Designing a minibinder for a YbjN domain-containing protein

The site on the YbjN domain-containing protein of Corynebacterium nuruki mixes hydrophobic side chains with acidic and basic ones across strands, helices and loops. A binder has to cover the greasy surface without leaving polar groups stranded away from water. The candidate here is a 77-residue minibinder. Nothing described was made or tested; structures and binding outcomes alike are computed.

Target sequence: MRLDALTGLLDEAEVDYQISNGVAVVVLPGEKRLKTNALFIPQDGMFRVEAFVCRAVEEAHTEVYRLLLQHNRRAFGVHYTLDNNNDIYLAGQLPDSVTAEDIQRVLGQILELADGDFNHILELGFESSIRREWKWRLKRGEPTFNLAAFQRLRPDYEEGRPESPVAPGEGTLPPAPGQ

Starting binder sequence: MTIEEIDKELDRLEEEYMKDPENASEELRKRAEELVKEAFRIDLTEGNRIYQQVYGDPFSPLGLLEDFPNPKDFLEE

Structure prediction before any mutation:
Amino acid sequence: MRLDALTGLLDEAEVDYQISNGVAVVVLPGEKRLKTNALFIPQDGMFRVEAFVCRAVEEAHTEVYRLLLQHNRRAFGVHYTLDNNNDIYLAGQLPDSVTAEDIQRVLGQILELADGDFNHILELGFESSIRREWKWRLKRGEPTFNLAAFQRLRPDYEEGRPESPVAPGEGTLPPAPGQ
Amino acid sequence: MTIEEIDKELDRLEEEYMKDPENASEELRKRAEELVKEAFRIDLTEGNRIYQQVYGDPFSPLGLLEDFPNPKDFLEE
């Protein structure tokens, strides 16, 4: 597919995008404050869609990869894959015959998977790092906003306890891990 | 710079931040933004990965802001 044909489809789909180095970039906002960048890359007779999801997990590889493979059964147009460094991507190749409606479905699928699975992938694949980060931040009185999705992994977790992930007055920082 | 050099410099900035997070400077964040922009200039796929690792990774101390840069701000027309 030529780039001008691809941008024509994006325009018809009423999708905001920016062109860089022959690639169309679409930014998808997430509910969990993760922005997902969908790349639309023209190729001969098709185009590639690609979105980075998560860096290589540190542990529980079997559980994580099983989750990814199971969710691939329901995916439309994109699927979880690993690159050479085991970083997790959503990727797909779509023919020139795709419609603007197909583009919208693919973008919806990327958002549902990447934003929807992100915390579960981290909870499985980075459990030890999350537990260490909880301990370090609680001990130092650091903000814990980045760990709010992982209450079950804090050292003082009690079932049914009201959510209080940060010290009073420290809930203004965005999510960020320590490694 | 190469992508490998950019990754290495970002690791150094993360280490510097972790030494004194309460006094982390705007210069550290500005340097990270410059590196992400350079990565996009070299290779769009690598730039996208590096952007997400800096701002979208909850373990990245450089992404502690509630308000991250839009990836479009790193792209050159």

All mutations are in the binder. Each variant is built on, and compared with, the working design, meaning the best one so far.

Is L44V predicted to make this a better or a worse binder?

Result: A far better one, and L44V enters the working design. In the binder's third helix, L44 rests against S20 and V23 on the target's strands. Valine keeps the V23 contact while the binder shifts position, parting binder F68 from target R33 and binder K72 from target V27. The shorter side chain may let the helix settle more comfortably, though the contacts alone do not explain so large a gain.

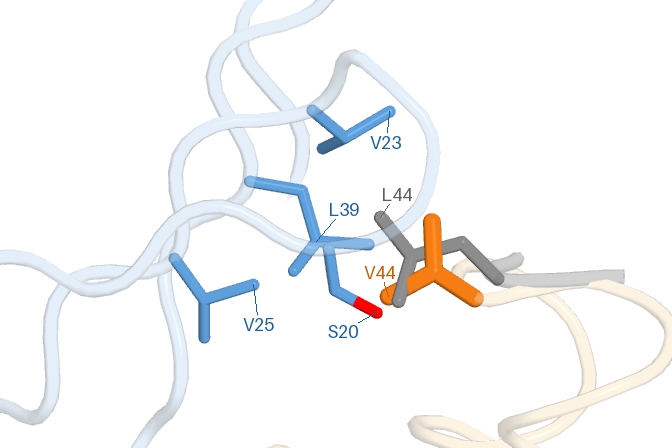
L44V beside target S20, V23, V25 and L39, with the old side chain gray, the new one orange and target residues blue. Only one of the repeated predictions is pictured each time, with dashes for its possible hydrogen bonds; the text follows the consensus of the predictions, so the two can differ.

What is the predicted binding consequence of D57H?

Result: Decline, and a steep one. Binder loop residue D57 forms a salt bridge with target R55, and with histidine there the binder cannot be placed reliably. Losing the negative charge is the likely cause, and D57 stays.

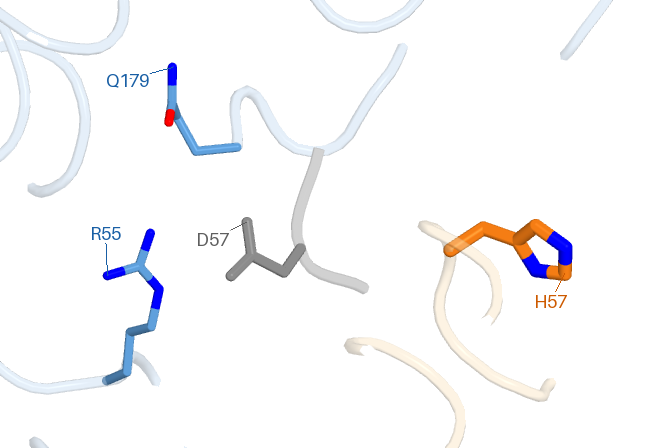
D57H overlaid on the earlier design's pose, with target R55 and Q179.

Does R41T leave the modelled affinity intact?

Result: Yes, it is about the same. Residue 41, in the binder's second helix, has a backbone hydrogen bond with target N21 before and after, which may be why the side chain matters little. The working design keeps R41.

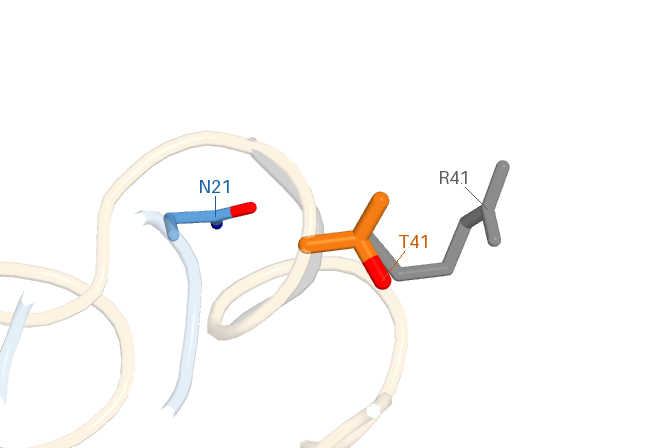
R41T beside target N21.

Does P61K affect how the binder is predicted to bind?

Result: It seems to: binding improves, and P61K is carried forward. The binder's loop proline has no lasting contact with the target. Lysine reaches a target helix, forming a salt bridge with E133 and lying against W136, while binder K72 regains target V27. A charged tip on a long hydrocarbon stem suits an acid beside an aromatic ring, apparently enough to outweigh repulsion from nearby target R137.

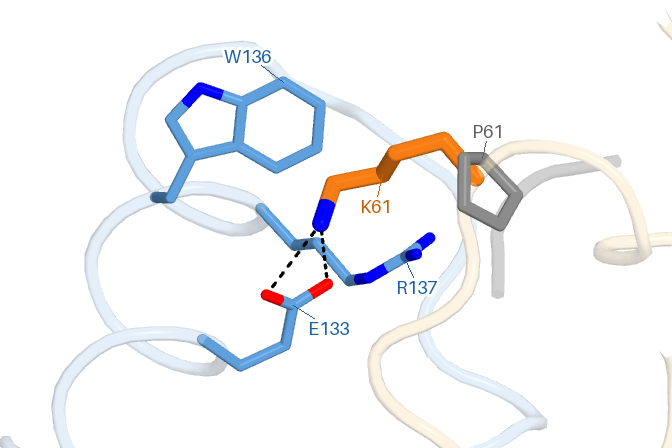
P61K with target E133, W136 and R137.

Is computed binding worse or better with T45S?

Result: Better, so S45 joins the working design. By this stage T45, in the binder's third helix, only grazes target L39, I41 and E50, whereas serine hydrogen-bonds to E50. Without threonine's methyl group, the hydroxyl probably approaches the carboxylate more easily.

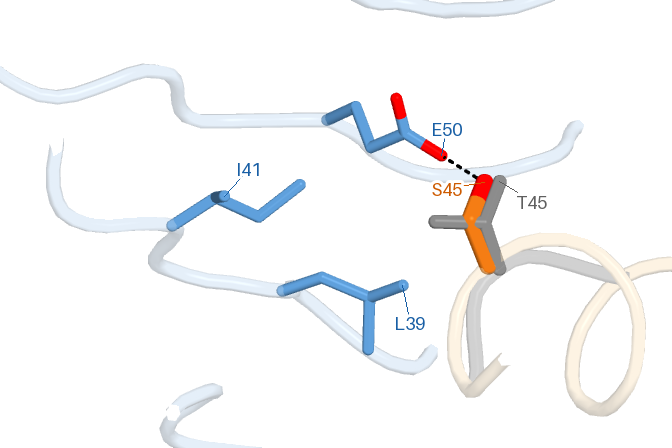
T45S with target L39, I41 and E50.

Would you expect S45H to give a better or a worse binder?

Result: A worse one, by prediction, and S45 stays. Histidine still hydrogen-bonds to target E50 and adds packing against L39 and I41. However, binder R41 loses its backbone bond with target N21, and binder V44 leaves target L39. The ring may gain its own contacts by prying its neighbors away.

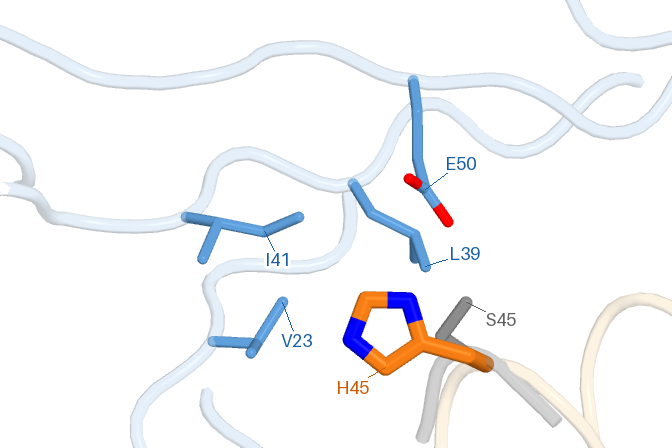
S45H with target V23, L39, I41 and E50.

What verdict describes the modelled effect of P58D on binding?

Result: Decline. The loss is large, and proline is kept. Binder P58 sits in a loop against target L122 and F150, with a backbone hydrogen bond to N146; the aspartate variant finds no dependable binding arrangement. Burying a charge in this hydrophobic spot is probably costly, as is giving up proline's stiffness.

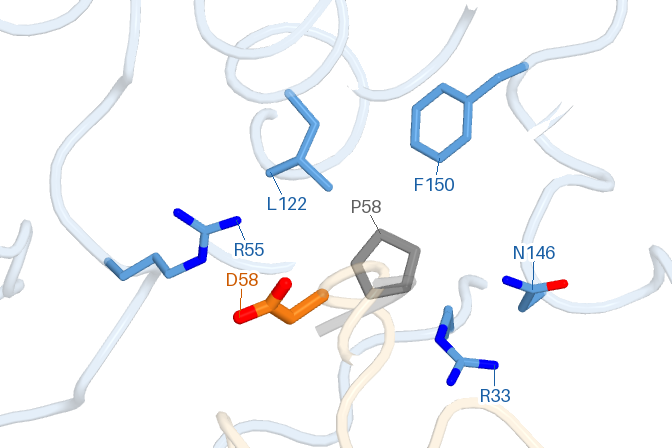
P58D overlaid on the earlier design's pose, with target R33, R55, L122, N146 and F150.

Does predicted affinity survive F59K intact?

Result: No, it drops sharply, and the mutation is discarded. Binder loop residue F59 lies against target F126, S129, I130 and E133. Lysine retains only S129 and, although it forms a salt bridge with target E58, comes close to the positive target R55. Binder F68 also loses its backbone bond to target K35. New contacts from binder Y51 to target L34 and binder S60 to target R137 do not compensate. Repulsion may be compounding the lost packing.

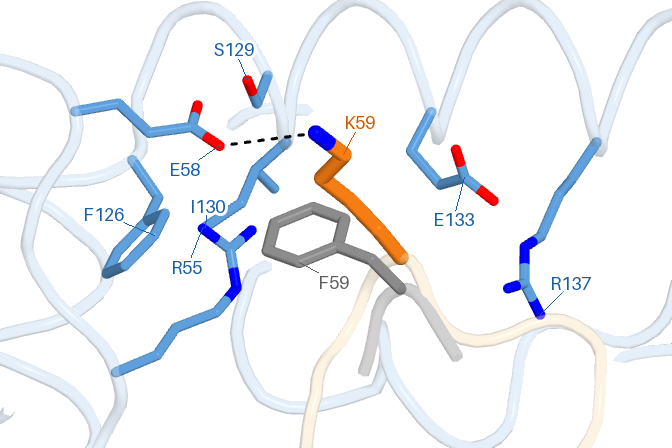
F59K with target R55, E58, F126, S129, I130, E133 and R137.

Is S45Y expected to affect binding?

Result: Yes, predicted binding weakens greatly, so serine remains. Tyrosine presses against target L39, I41 and E50 but lacks serine's hydrogen bond to E50. Binder Q53 loses target F52, while binder P71 gains target K35. Since threonine and histidine also trail serine, this position seems to need a very small hydrogen-bonding group.

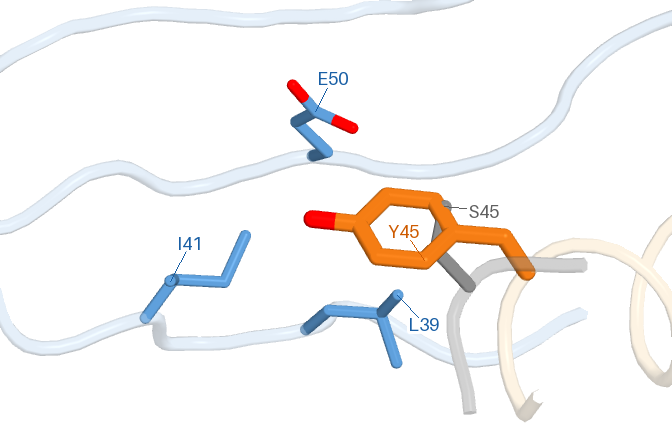
S45Y with target L39, I41 and E50.

Is modelled binding worse or better with F59T+F68P?

Result: Better, and both loop mutations are carried forward. Binder T59 gives up most of phenylalanine's packing but keeps target S129 and hydrogen-bonds to target R55, where lysine brought a like charge. Binder P68 keeps target L34 but loses the packing on R33 and K35 and the backbone bond to K35. Elsewhere, binder Y51 and Y55 gain target L34, and binder P58 gains target I130. A polar partner for R55 and a stiffer loop could each help, but neither mutation is tried alone, so the credit belongs to the pair.

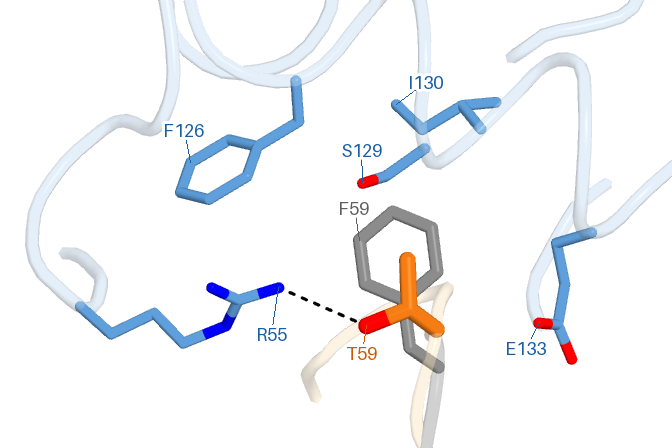
F59T, from F59T+F68P, with target R55, F126, S129, I130 and E133.

Does P58N make the predicted binder better or worse?

Result: Far worse, and P58 is retained. The binder's proline now nestles among target L122, I130 and F150, still with its backbone bond to N146. With asparagine, no trustworthy placement emerges. Asparagine is neutral, so charge alone is unlikely to explain the trouble at this position.

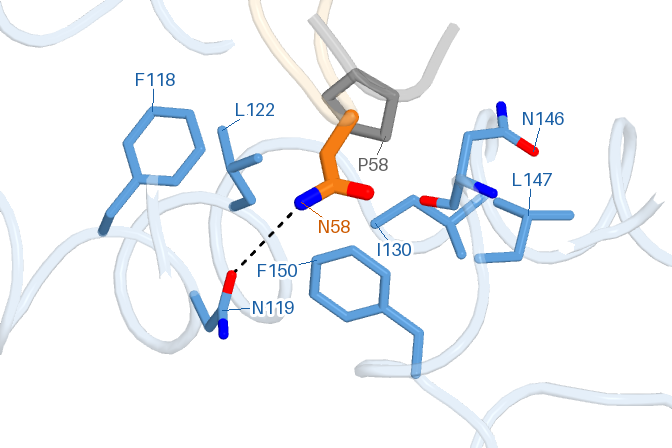
P58N overlaid on the earlier design's pose, with target residues including L122, I130, N146 and F150.

What is the computed effect of E76R on binding?

Result: None, or nearly so. Binder E76, in the loop at the chain's end, merely brushes target S20, and arginine merely brushes target Q18. So loose a contact seems indifferent to charge reversal. E76 stays.

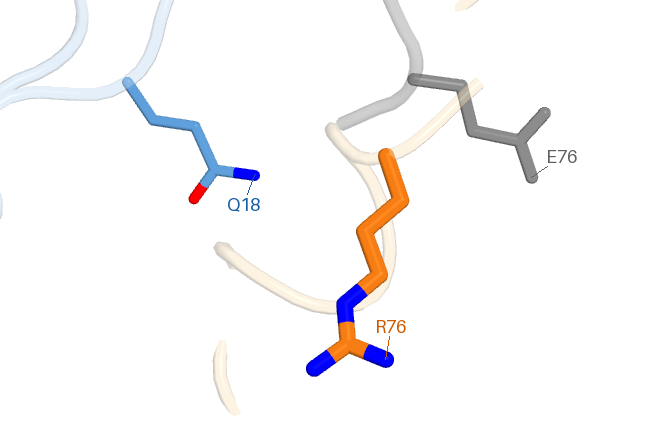
E76R near target Q18.

Does E77M preserve the expected affinity?

Result: Yes, it remains comparable. The binder's last residue makes only glancing contact with target I19, and methionine finds no steady partner, so its hydrophobic side chain apparently buys nothing. The working design keeps E77.

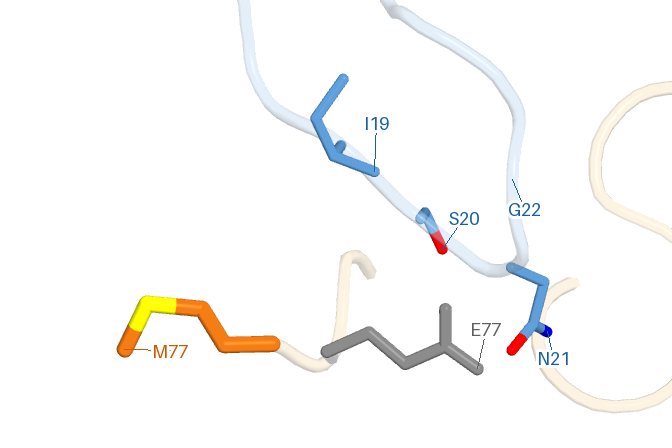
E77M near target I19, S20, N21 and G22.

Does Q53T alter predicted binding?

Result: It doesn't appear to, and Q53 is kept. From the binder's third helix, glutamine leans on target F52 and R55, which the shorter threonine hardly reaches. Binder T59 meanwhile gains target E133. Either this offsets the loss or the glutamine's packing contributes little.

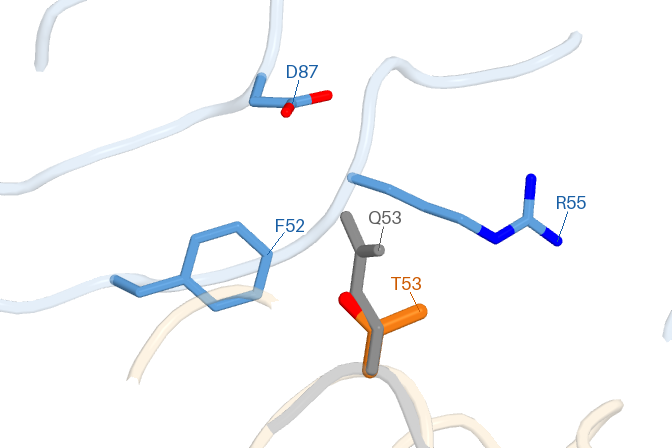
Q53T with target F52, R55 and D87.

Is binding predicted to be worse or better with P58S?

Result: Much worse, leaving the working design unchanged. In place of proline's fit against target L122, I130 and F150, serine yields no convincing bound position. Even a small polar residue appears unable to stand in for the nonpolar ring.

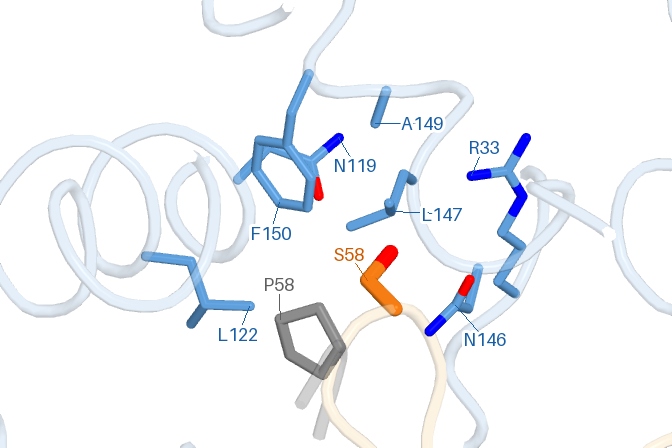
P58S overlaid on the earlier design's pose, with target residues including L122, N146, L147 and F150.

Would P58V turn this into a better or a worse binder, as modelled?

Result: A far worse one, so proline stays. Valine touches target L147 and F150 but loses L122, I130 and the backbone bond to N146. The disturbance spreads: binder Y17, P21 and V44 lose target E142, R140 and V23, respectively. V44 meets target N21 instead, and binder E22 pairs with target R140 while nearing the like-charged E142. Hydrophobicity alone seems insufficient; proline's shape and its restraint on the backbone probably matter too.

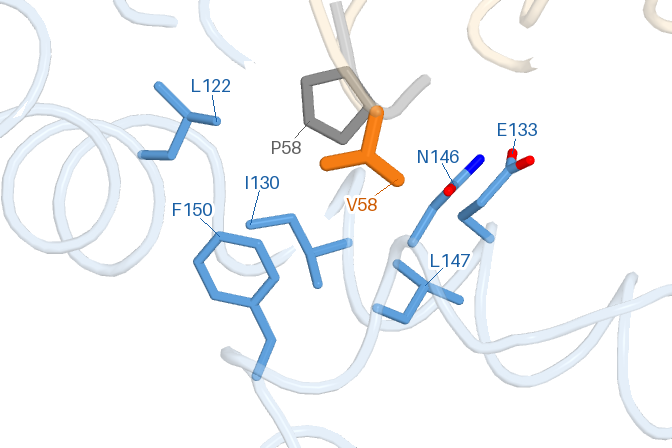
P58V with target L122, I130, E133, N146, L147 and F150.

The best design overall carries L44V+T45S+F59T+P61K+F68P. It is predicted to bind far better than the starting binder, with a confidently modelled interface.

Final binder sequence: MTIEEIDKELDRLEEEYMKDPENASEELRKRAEELVKEAFRIDVSEGNRIYQQVYGDPTSKLGLLEDPPNPKDFLEE

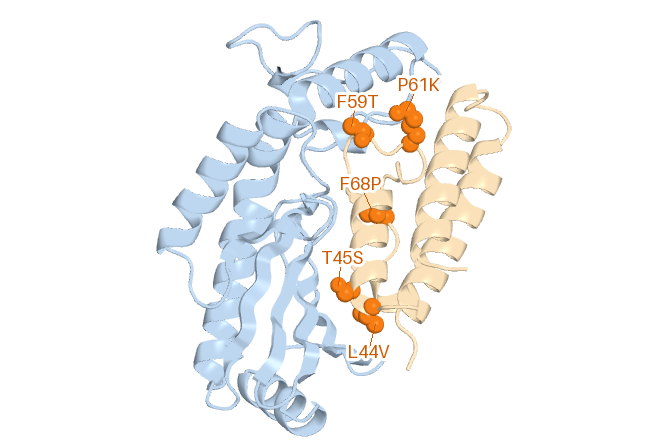
The whole final complex, with the target pale blue, the binder pale orange and side chains that differ from the start as orange spheres.

Against this target, the predictions favor a binder loop with acidic D57 facing target R55, proline at 58 against target L122, I130 and F150, and lysine at 61 reaching target E133 and W136. They also favor, as a pair, threonine at 59 bonding to target R55 and proline at 68 against target L34. Where the binder's third helix meets the target's strands, compact side chains do best: valine at 44 for target V23 and L39, and serine at 45 for target E50.

The predictions argue against replacing P58, removing the charge at 57, putting lysine at 59 or adding bulk at 45, even when that bulk adds contacts. The mutations tried at binder positions 41, 53, 76 and 77 make little predicted difference.